The target is cytochrome c from Campylobacterota: MKKVFNITISTLLGLTLITTTLSADVTKGKKIYNQKLKAKCGISGKNFAIKHSQDEWEEIYDSGKLNDEIKKICHGSSIDEKSLPHIYDFAYENANDS

The starting antibody Fv, numbered sequentially along each chain: VH: QVQLQESGPGLVAPSQSLSITCTVSGFSLSSKSVNWVRQPPGKGLEWLGMIDASGSTEYNSALKSRLSISKDNSKSQVFLKMNSLHTDDTARYYCARLKHMAIAYWGQGTTVTVSS VL: DIVLTQSPASLSASVGETVTITCRASGNVSIWLAWYQQKQGKSPQLLVYYADTLKDGVPSRFSGSGSGTQYSLKINSLQPDDFGSYYCQHLYSFPYTFGGGTKLEIK

Folding the sequences together gives this model.
């Protein structure tokens, strides 16, 4: 009865839900990369993201140049505007210094 | 903490040049862009231009012929220069930094009055 | 250059009311639309980026919406702290122009 199991089940469901939600929703950007860019770029999402540090990705993004950088890495390919924030989040979180 | 602070001349005569210094801290100018915005008294905001980490610049097309933005990374300073001043150039001048493609960090601004 | 037209230019409202400010772009700006609040004598402050994403710490009674050329900022249940000026800005292409502003005054 005092086994933390009932409180632990609620906490585990909360923690499991948060952990599962975070893992299942890890990166919308990773999914978008795999669907829209991976074949065009010829490299994995991880190898794309490690091209830059977090600071470098942020500057590329916040200077309005993310699609230009994608074109450089991915042989002239670009991506739709709505996908850019997600690709940025993915690249930033998986950058070479993260 | 990211901070930006403007320092300017206060009062300047027409036809002269304006120079404003933006001193930054909490980030490196070799890594981040800085934008300039102005606001005439009682009026709206006007984007003036930006300088990126590499030193490349972009300017408001209406003002481009009179504007110059430069920086000194080692001093953490960005400079705005505007030539051929008019009384319409009276404004509060801000330097600013983007985050998530929006201006998330603003300086306090410095007021420049262009008057005889 | 892309021109942003805000309406209304000024607005009077009471505490507790809901208001909507609009921003119309002369060309597509996609998601690259931001909203700022400016209180008299102060620097502007970011409220919304990506057209609809609230900056951390902004009360949930603020919401942004829109796409393409039509954008709105909605403020539910106005509080005394909400009075001031509001500006939209696009960051789609240079120059990164602002709307003309909307002054929100207490009735």
């Amino acid at each position: 009865m005092k086994k933390v199991f009932n409180i632990t089940i609620s906490t585990l469901l909360g923690l499991t839900l948060i952990t599962t939600t975070l893992s299942a929703d890890v990166t919308k950007g990773k999914k978008i990369y795999n669907q829209k860019l991976k074949a065009k770029c010829g490299i994995s999402g991880k190898n794309f993201a490690i091209k830059h540090s977090q600071d470098e990705w942020e500057e590329i993004y916040d200077s309005g140049k993310l699609n230009d950088e994608i074109k450089k890495i991915c042989h002239g390919s670009s991506i739709d505007e709505k996908s850019l924030p997600h690709i940025y989040d993915f690249a930033y979180e998986n950058a070479n210094d993260s | 903490q990211v901070q930006l602070q403007e320092s300017g001349p206060g009062l300047v005569a027409p036809s002269q040049s304006l120079s404003i210094t933006c001193t930054v801290s909490g980030f490196s100018l070799s890594s981040k862009s800085v934008n300039w915005v102005r606001q005439p008294p009682g009026k709206g905001l006007e984007w003036l231009g930006m300088i990126d980490a590499s030193g490349s610049t972009e300017y408001n097309s209406a003002l481009k012929s009179r504007l110059s933005i430069s920086k000194d990374n080692s001093k953490s300073q960005v400079f705005l220069k505007m030539n051929s001043l008019h009384t319409d150039d009276t404004a509060r001048y801000y330097c600013a930094r983007l985050k998530h493609m929006a201006i998330a960090y603003w300086g306090q601004g410095t007021t420049v009055t262009v008057s005889s | 250059d892309i021109v942003l037209t805000q309406s209304p230019a000024s607005l009077s409202a009471s505490v507790g009311e809901t208001v909507t400010i609009t921003c119309r772009a002369s060309g597509n700006v996609s998601i690259w639309l931001a909203w700022y609040q400016q209180k008299q004598g102060k620097s502007p402050q970011l409220l919304v980026y990506y057209a609809d994403t609230l900056k951390d710490g902004v009360p949930s009674r603020f919401s942004g919406s829109g796409s393409g050329t039509q954008y709105s900022l909605k403020i539910n249940s106005l509080q005394p702290d909400d009075f001031g000026s509001y500006y939209c800005q696009h960051l789609y292409s240079f120059p990164y122009t602002f709307g003309g502003g909307t002054k929100l005054e207490i009735k």

All structures and binding outcomes here come from computed predictions rather than measurements.

## VH Lys99Thr

Lys99, in CDR-H3, only grazes the target's Glu58 and Asp62. Carrying Lys99Thr, the predicted complex appears far less stable than the running best, here the starting design. No reliable pose emerges. A positive charge near these two acids may matter even without close contact.

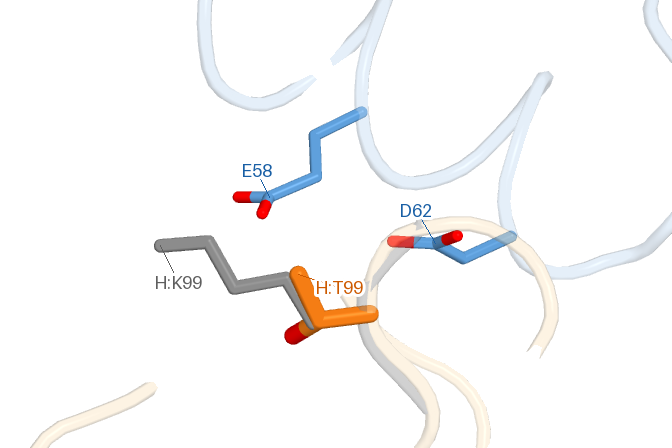
VH Lys99Thr on the earlier pose near target Glu58 and Asp62, with the old side chain gray, the new one orange and target residues blue. The close-ups each come from a single predicted structure, whose polar contacts are dashed; the text goes by what most predictions agree on, which may be fewer bonds.

## VL Tyr50Trp

Tyr50, in CDR-L2, hydrogen-bonds to target Tyr61 and rests against both that ring and Pro85. The Tyr50Trp variant is predicted to bind much worse and is dropped. Its placement is uncertain, perhaps because the indole is too bulky for this spot.

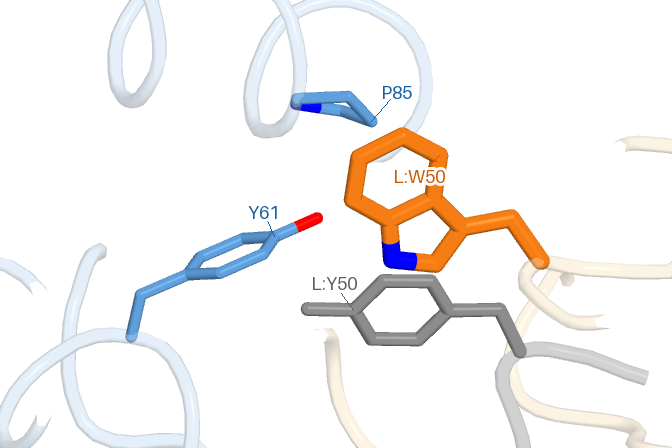
VL Tyr50Trp beside target Tyr61 and Pro85.

## VH Asp52Leu/VL Tyr96Trp

Asp52, in CDR-H2, forms a salt bridge with target Lys65, while Tyr96, in CDR-L3, just brushes Ser63 and Gly64. Against the target, the double variant is predicted to perform better and becomes the running best.

Both new side chains pack against target Ser63. Two salt bridges also appear: VH Glu58 takes over target Lys65, and VH Lys99 pairs with target Glu58. The design seems to gain packing while keeping Lys65 paired, though neither edit can be credited alone.

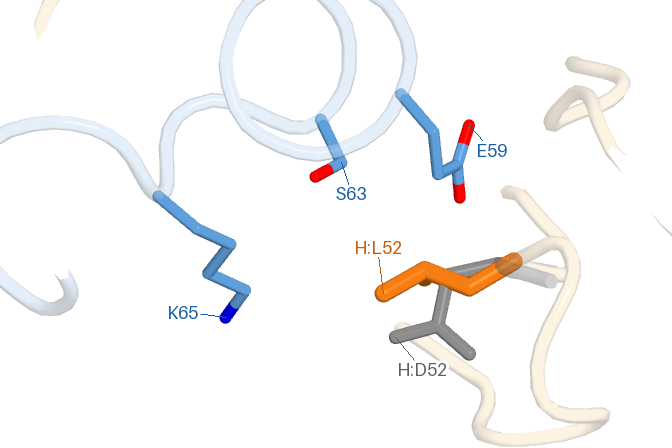
VH Asp52Leu with target Glu59, Ser63 and Lys65.

## VL Tyr50Ala

Tyr50 still offers target Tyr61 a hydrogen bond and covers Tyr61 and Pro85. Relative to the running best, Tyr50Ala makes the predicted interaction weaker. Alanine keeps no steady contact, its methyl group probably too short to reach either ring.

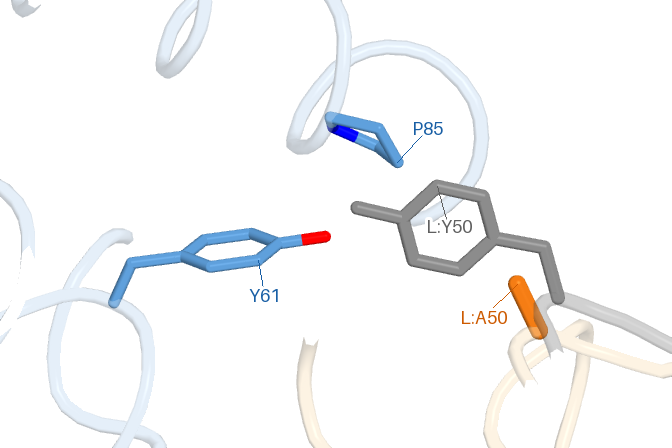
VL Tyr50Ala beside target Tyr61 and Pro85.

## VL Tyr50Leu

The same tyrosine, lying against target Tyr61 and Pro85, now becomes leucine. Due to Tyr50Leu, the modelled interaction is reinforced, and this becomes the running best.

Leucine packs against Pro85 and gives up the hydrogen bond, which is evidently dispensable. With alanine apparently too small and tryptophan too large, a medium hydrophobic side chain seems the best fit.

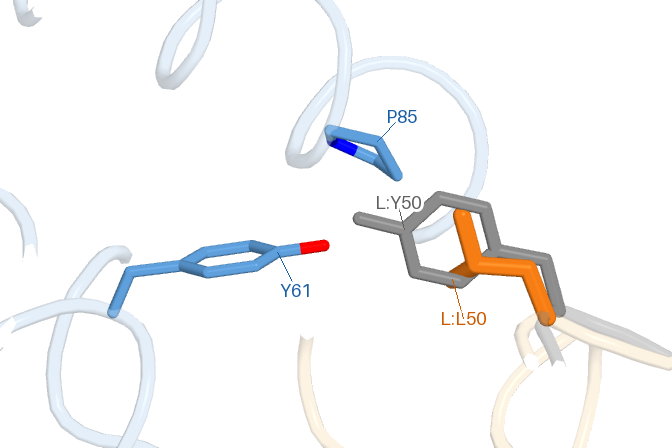
VL Tyr50Leu beside target Tyr61 and Pro85.

## VH Leu52Gly

Leu52 now sits against target Ser63 and Lys65. In the Leu52Gly variant, predicted binding is far weaker than in the running best. The complex has no dependable pose. Glycine removes the packing side chain and may also loosen CDR-H2.

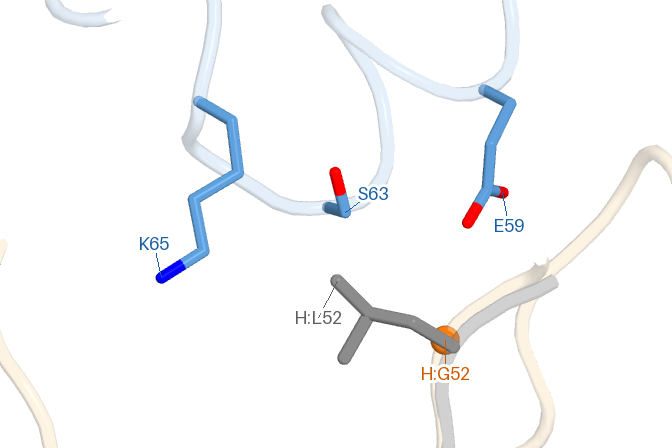
VH Leu52Gly on the earlier pose, with target Glu59, Ser63 and Lys65.

## VH Leu52Tyr

This edit puts an aromatic ring where leucine meets target Ser63 and Lys65. Carrying Leu52Tyr, the modelled complex appears much less stable than the running best. The binder cannot be placed with confidence. A long, rigid ring may not fit the space that branched leucine fills.

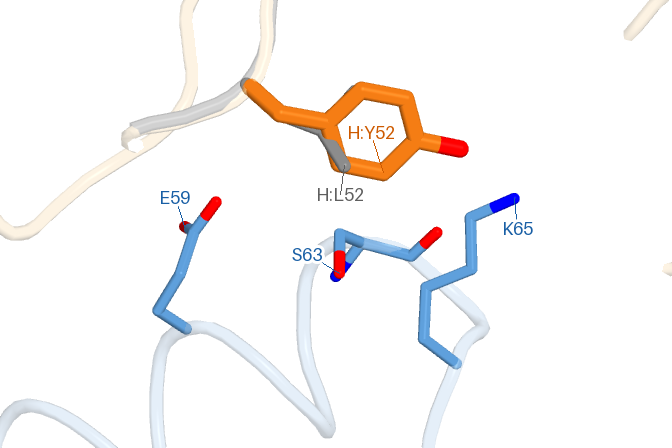
VH Leu52Tyr on the earlier pose, with target Glu59, Ser63 and Lys65.

## VH Lys99Ser/His100Tyr

In CDR-H3, Lys99 forms a salt bridge with target Glu58, and His100 makes a backbone hydrogen bond to Asp62. The Lys99Ser/His100Tyr variant is dropped, with far worse predicted binding. No trustworthy pose is found. Losing the lysine's charge would fit the Lys99Thr result, but the tyrosine could also contribute.

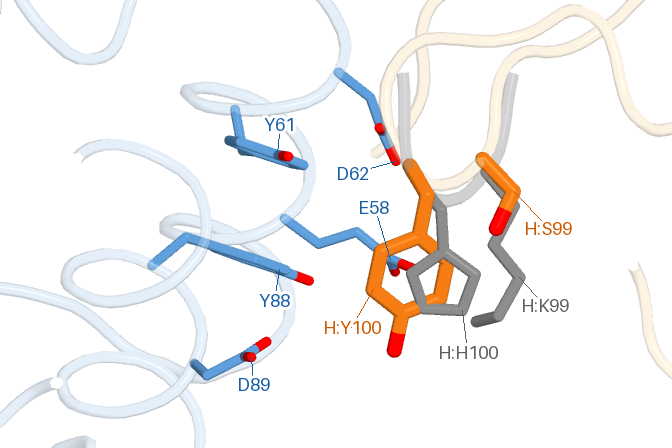
VH Lys99Ser/His100Tyr on the earlier pose, with target Glu58, Tyr61, Asp62, Tyr88 and Asp89.

## VH Lys32Tyr

Lys32, in CDR-H1, forms salt bridges with target Asp55 and Glu58 and also lies against the latter. Against the target, the Lys32Tyr form is predicted to perform far worse than the running best.

The binder adopts a different pose, with Tyr32 against target Asp97. A neutral ring cannot replace the two salt bridges, which likely help fix the original orientation.

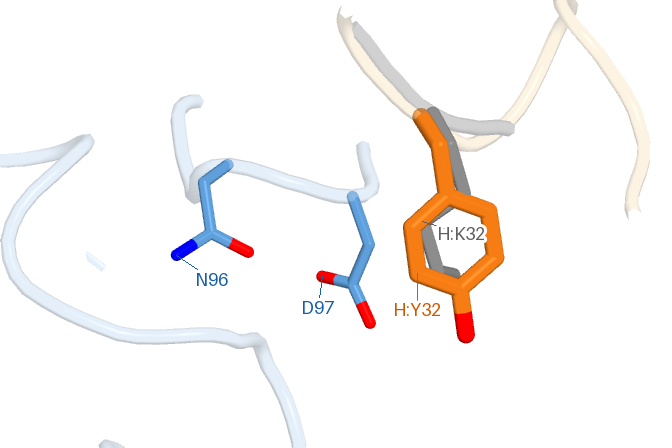
VH Lys32Tyr near target Asn96 and Asp97, with the old binder overlaid on the new pose.

## VH Ser31Asn/VL Ser30Arg

VH Ser31 makes only glancing contact with target Asp55 and Glu59, while VL Ser30, in CDR-L1, packs against Glu81. Relative to the running best, this pair makes the predicted interaction much weaker. The pose is uncertain. Both edits enlarge a small residue, and this variant cannot separate their effects.

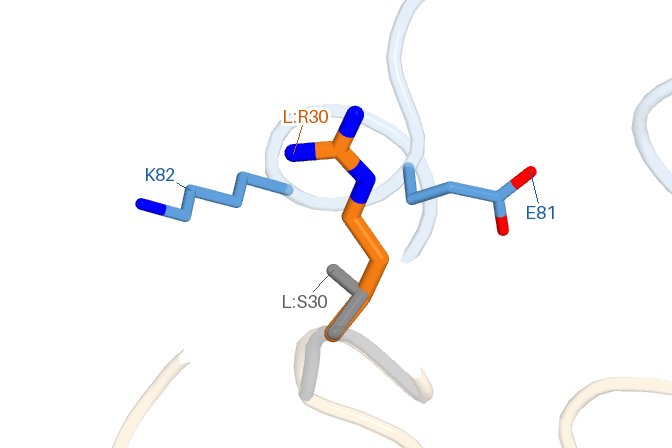
VL Ser30Arg on the earlier pose, with target Glu81 and Lys82.

## VL Phe94Ile

Phe94, in CDR-L3, lightly touches target Ser63 and Lys65. Due to Phe94Ile, the predicted interaction is severely undermined, and the running best stands. No convincing pose remains, a loss that such slight contacts do not explain.

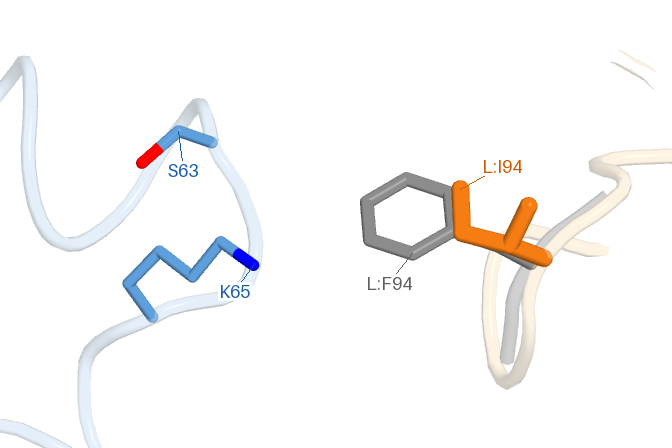
VL Phe94Ile on the earlier pose, with target Ser63 and Lys65.

## VL Phe94Leu

Leucine now replaces the same ring at the edge of target Ser63 and Lys65. In the Phe94Leu variant, the computed bond with the target is far weaker than in the running best.

Leu94 makes no lasting target contact. Since both aliphatic replacements fare badly, the flat ring may support the neighboring loops in a way that hydrophobicity alone cannot.

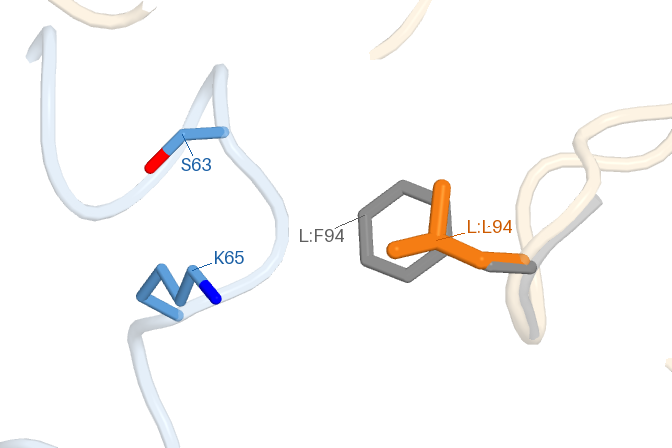
VL Phe94Leu near target Ser63 and Lys65.

## VH Glu58Tyr

The binder's Glu58, in CDR-H2, holds the salt bridge to target Lys65. Carrying Glu58Tyr, the predicted complex appears far less stable than the running best.

Tyrosine hydrogen-bonds to Lys65, but VH Ser33 loses a hydrogen bond to target Glu59. A neutral partner seems a poor substitute for the charge pair, and the ring may disturb nearby contacts.

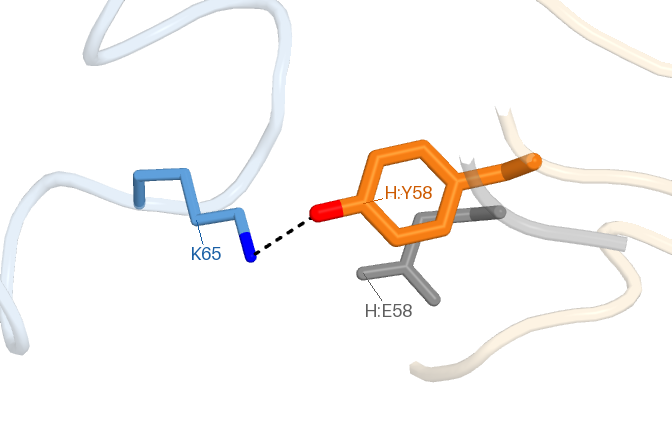
VH Glu58Tyr with target Lys65.

## VH Leu52Phe

Phenylalanine, which lacks tyrosine's hydroxyl, replaces the leucine touching target Ser63 and Lys65. The Leu52Phe variant is predicted to bind much worse and is set aside. Again the pose is unreliable. Alongside the glycine and tyrosine results, this suggests a site that rewards leucine's packing but has no room for a ring.

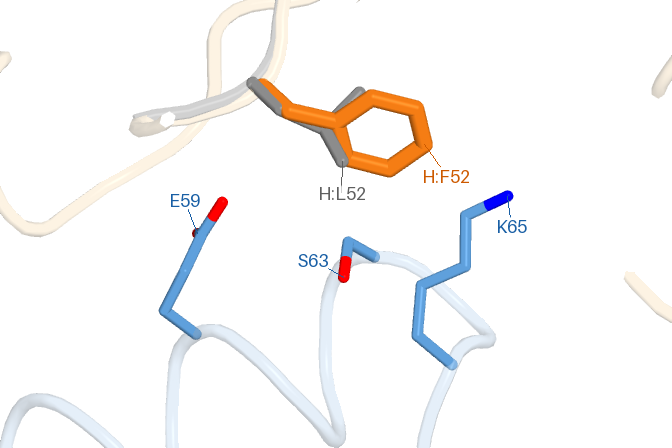
VH Leu52Phe on the earlier pose, with target Glu59, Ser63 and Lys65.

## VL Ser30Arg

Ser30, which lies against target Glu81, now changes on its own. Against the target, the Ser30Arg form is predicted to perform far worse than the running best.

No clear pose emerges, so this edit alone could account for the earlier pair's result. Arginine might seem a natural partner for Glu81, but it may crowd the site or be repelled by target Lys82.

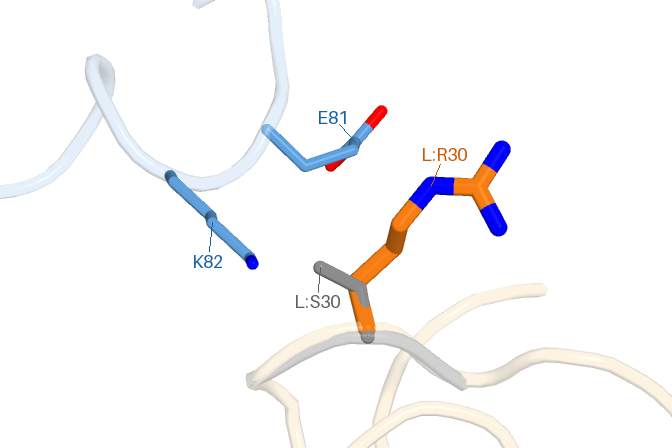
VL Ser30Arg on the earlier pose, with target Glu81 and Lys82.

## VH Met101Arg

Met101, in CDR-H3, lies across target Tyr61, Asp62 and Gly64, with a backbone hydrogen bond to Asp62. Relative to the running best, Met101Arg makes the predicted interaction stronger, and it is carried forward.

Arginine keeps all those contacts, and VL Phe94 now packs against target Lys65. Target Glu58, however, loses its packing with VH Lys32 and its salt bridge with VH Arg97. Arginine's long stem can pack much like methionine, and its charge may suit this acidic surface, although it forms no salt bridge itself.

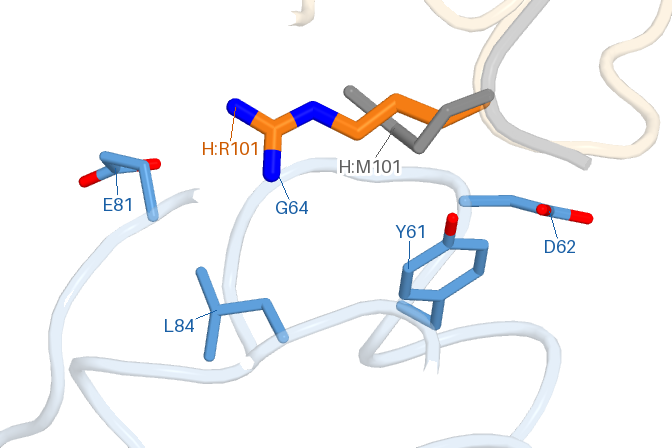
VH Met101Arg with target Tyr61, Asp62, Gly64, Glu81 and Leu84.

## VH His100Phe

His100 reaches target Asp62 through a backbone hydrogen bond. With His100Phe, the predicted interaction is essentially undisturbed, and the running best keeps histidine. Phenylalanine makes the same bond, probably because a backbone contact depends little on which ring is attached.

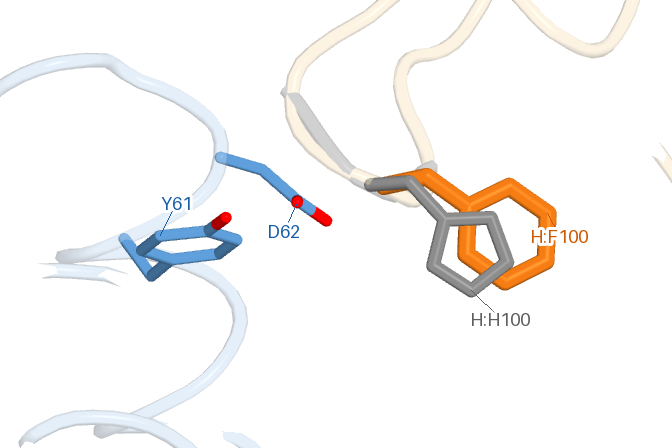
VH His100Phe beside target Tyr61 and Asp62.

## VH Ser33Tyr

Ser33, in CDR-H1, holds target Glu59 with both backbone and side-chain hydrogen bonds. In the Ser33Tyr variant, predicted binding is far weaker than in the running best.

Tyrosine packs against Glu59 and Asp62 and hydrogen-bonds to Asp62, but both original bonds disappear. VH Ser31 gains a hold on target Asp55, and VH Leu52 shifts from Ser63 to Glu59. VH Ala53 loses its packing with Glu59, as does VL Phe94 with Lys65. The ring seems to rearrange a close fit, at a cost the new contacts do not repay.

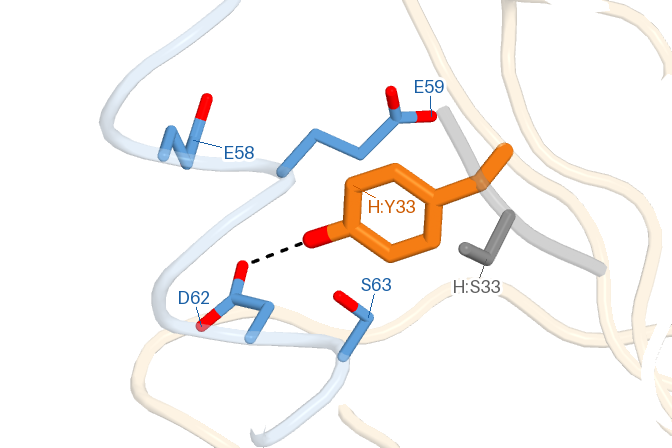
VH Ser33Tyr with target Glu58, Glu59, Asp62 and Ser63.

## What the target wants

The best design carries VH Asp52Leu/Met101Arg and VL Tyr50Leu/Tyr96Trp. Its interface is confidently modelled, and it is predicted to bind far better than the starting design.

Its sequence is: VH: QVQLQESGPGLVAPSQSLSITCTVSGFSLSSKSVNWVRQPPGKGLEWLGMILASGSTEYNSALKSRLSISKDNSKSQVFLKMNSLHTDDTARYYCARLKHRAIAYWGQGTTVTVSS VL: DIVLTQSPASLSASVGETVTITCRASGNVSIWLAWYQQKQGKSPQLLVYLADTLKDGVPSRFSGSGSGTQYSLKINSLQPDDFGSYYCQHLYSFPWTFGGGTKLEIK

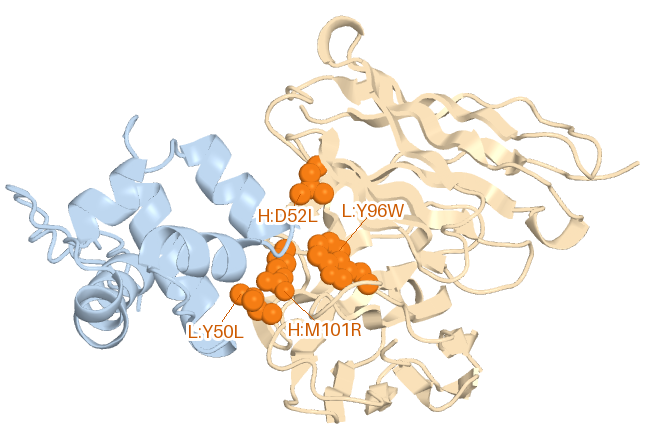
The final complex, with the target pale blue, the binder pale orange and side chains that differ from the start as orange spheres.

The predictions favor matching charges along the target's acidic helix. VH Lys32 pairs with target Asp55 and Glu58, VH Lys99 also pairs with that Glu58, and VH Glu58 meets target Lys65. Target Glu59 prefers the small VH Ser33, helped by the backbone of VH Ala53. Target Asp62 takes backbone bonds from VH positions 100 and 101, where the first accepts histidine or phenylalanine and the second favors arginine over methionine.

Elsewhere, the models favor packing of the proper size. VH Leu52 and VL Trp96 cover target Ser63, and VL Phe94 lies against Lys65. VL Ser30, Ile31 and Trp32, left as they began, cover the patch formed by target Tyr61, Glu81, Lys82, Leu84 and Pro85. Leucine is the best residue tried at VL 50, though it is not among the final model's main contacts.

The predictions argue against neutralizing the paired charges, putting glycine or a ring at VH 52, and using alanine or tryptophan at VL 50. They also disfavor an aliphatic residue at VL 94, tyrosine at VH 33 and arginine at VL 30.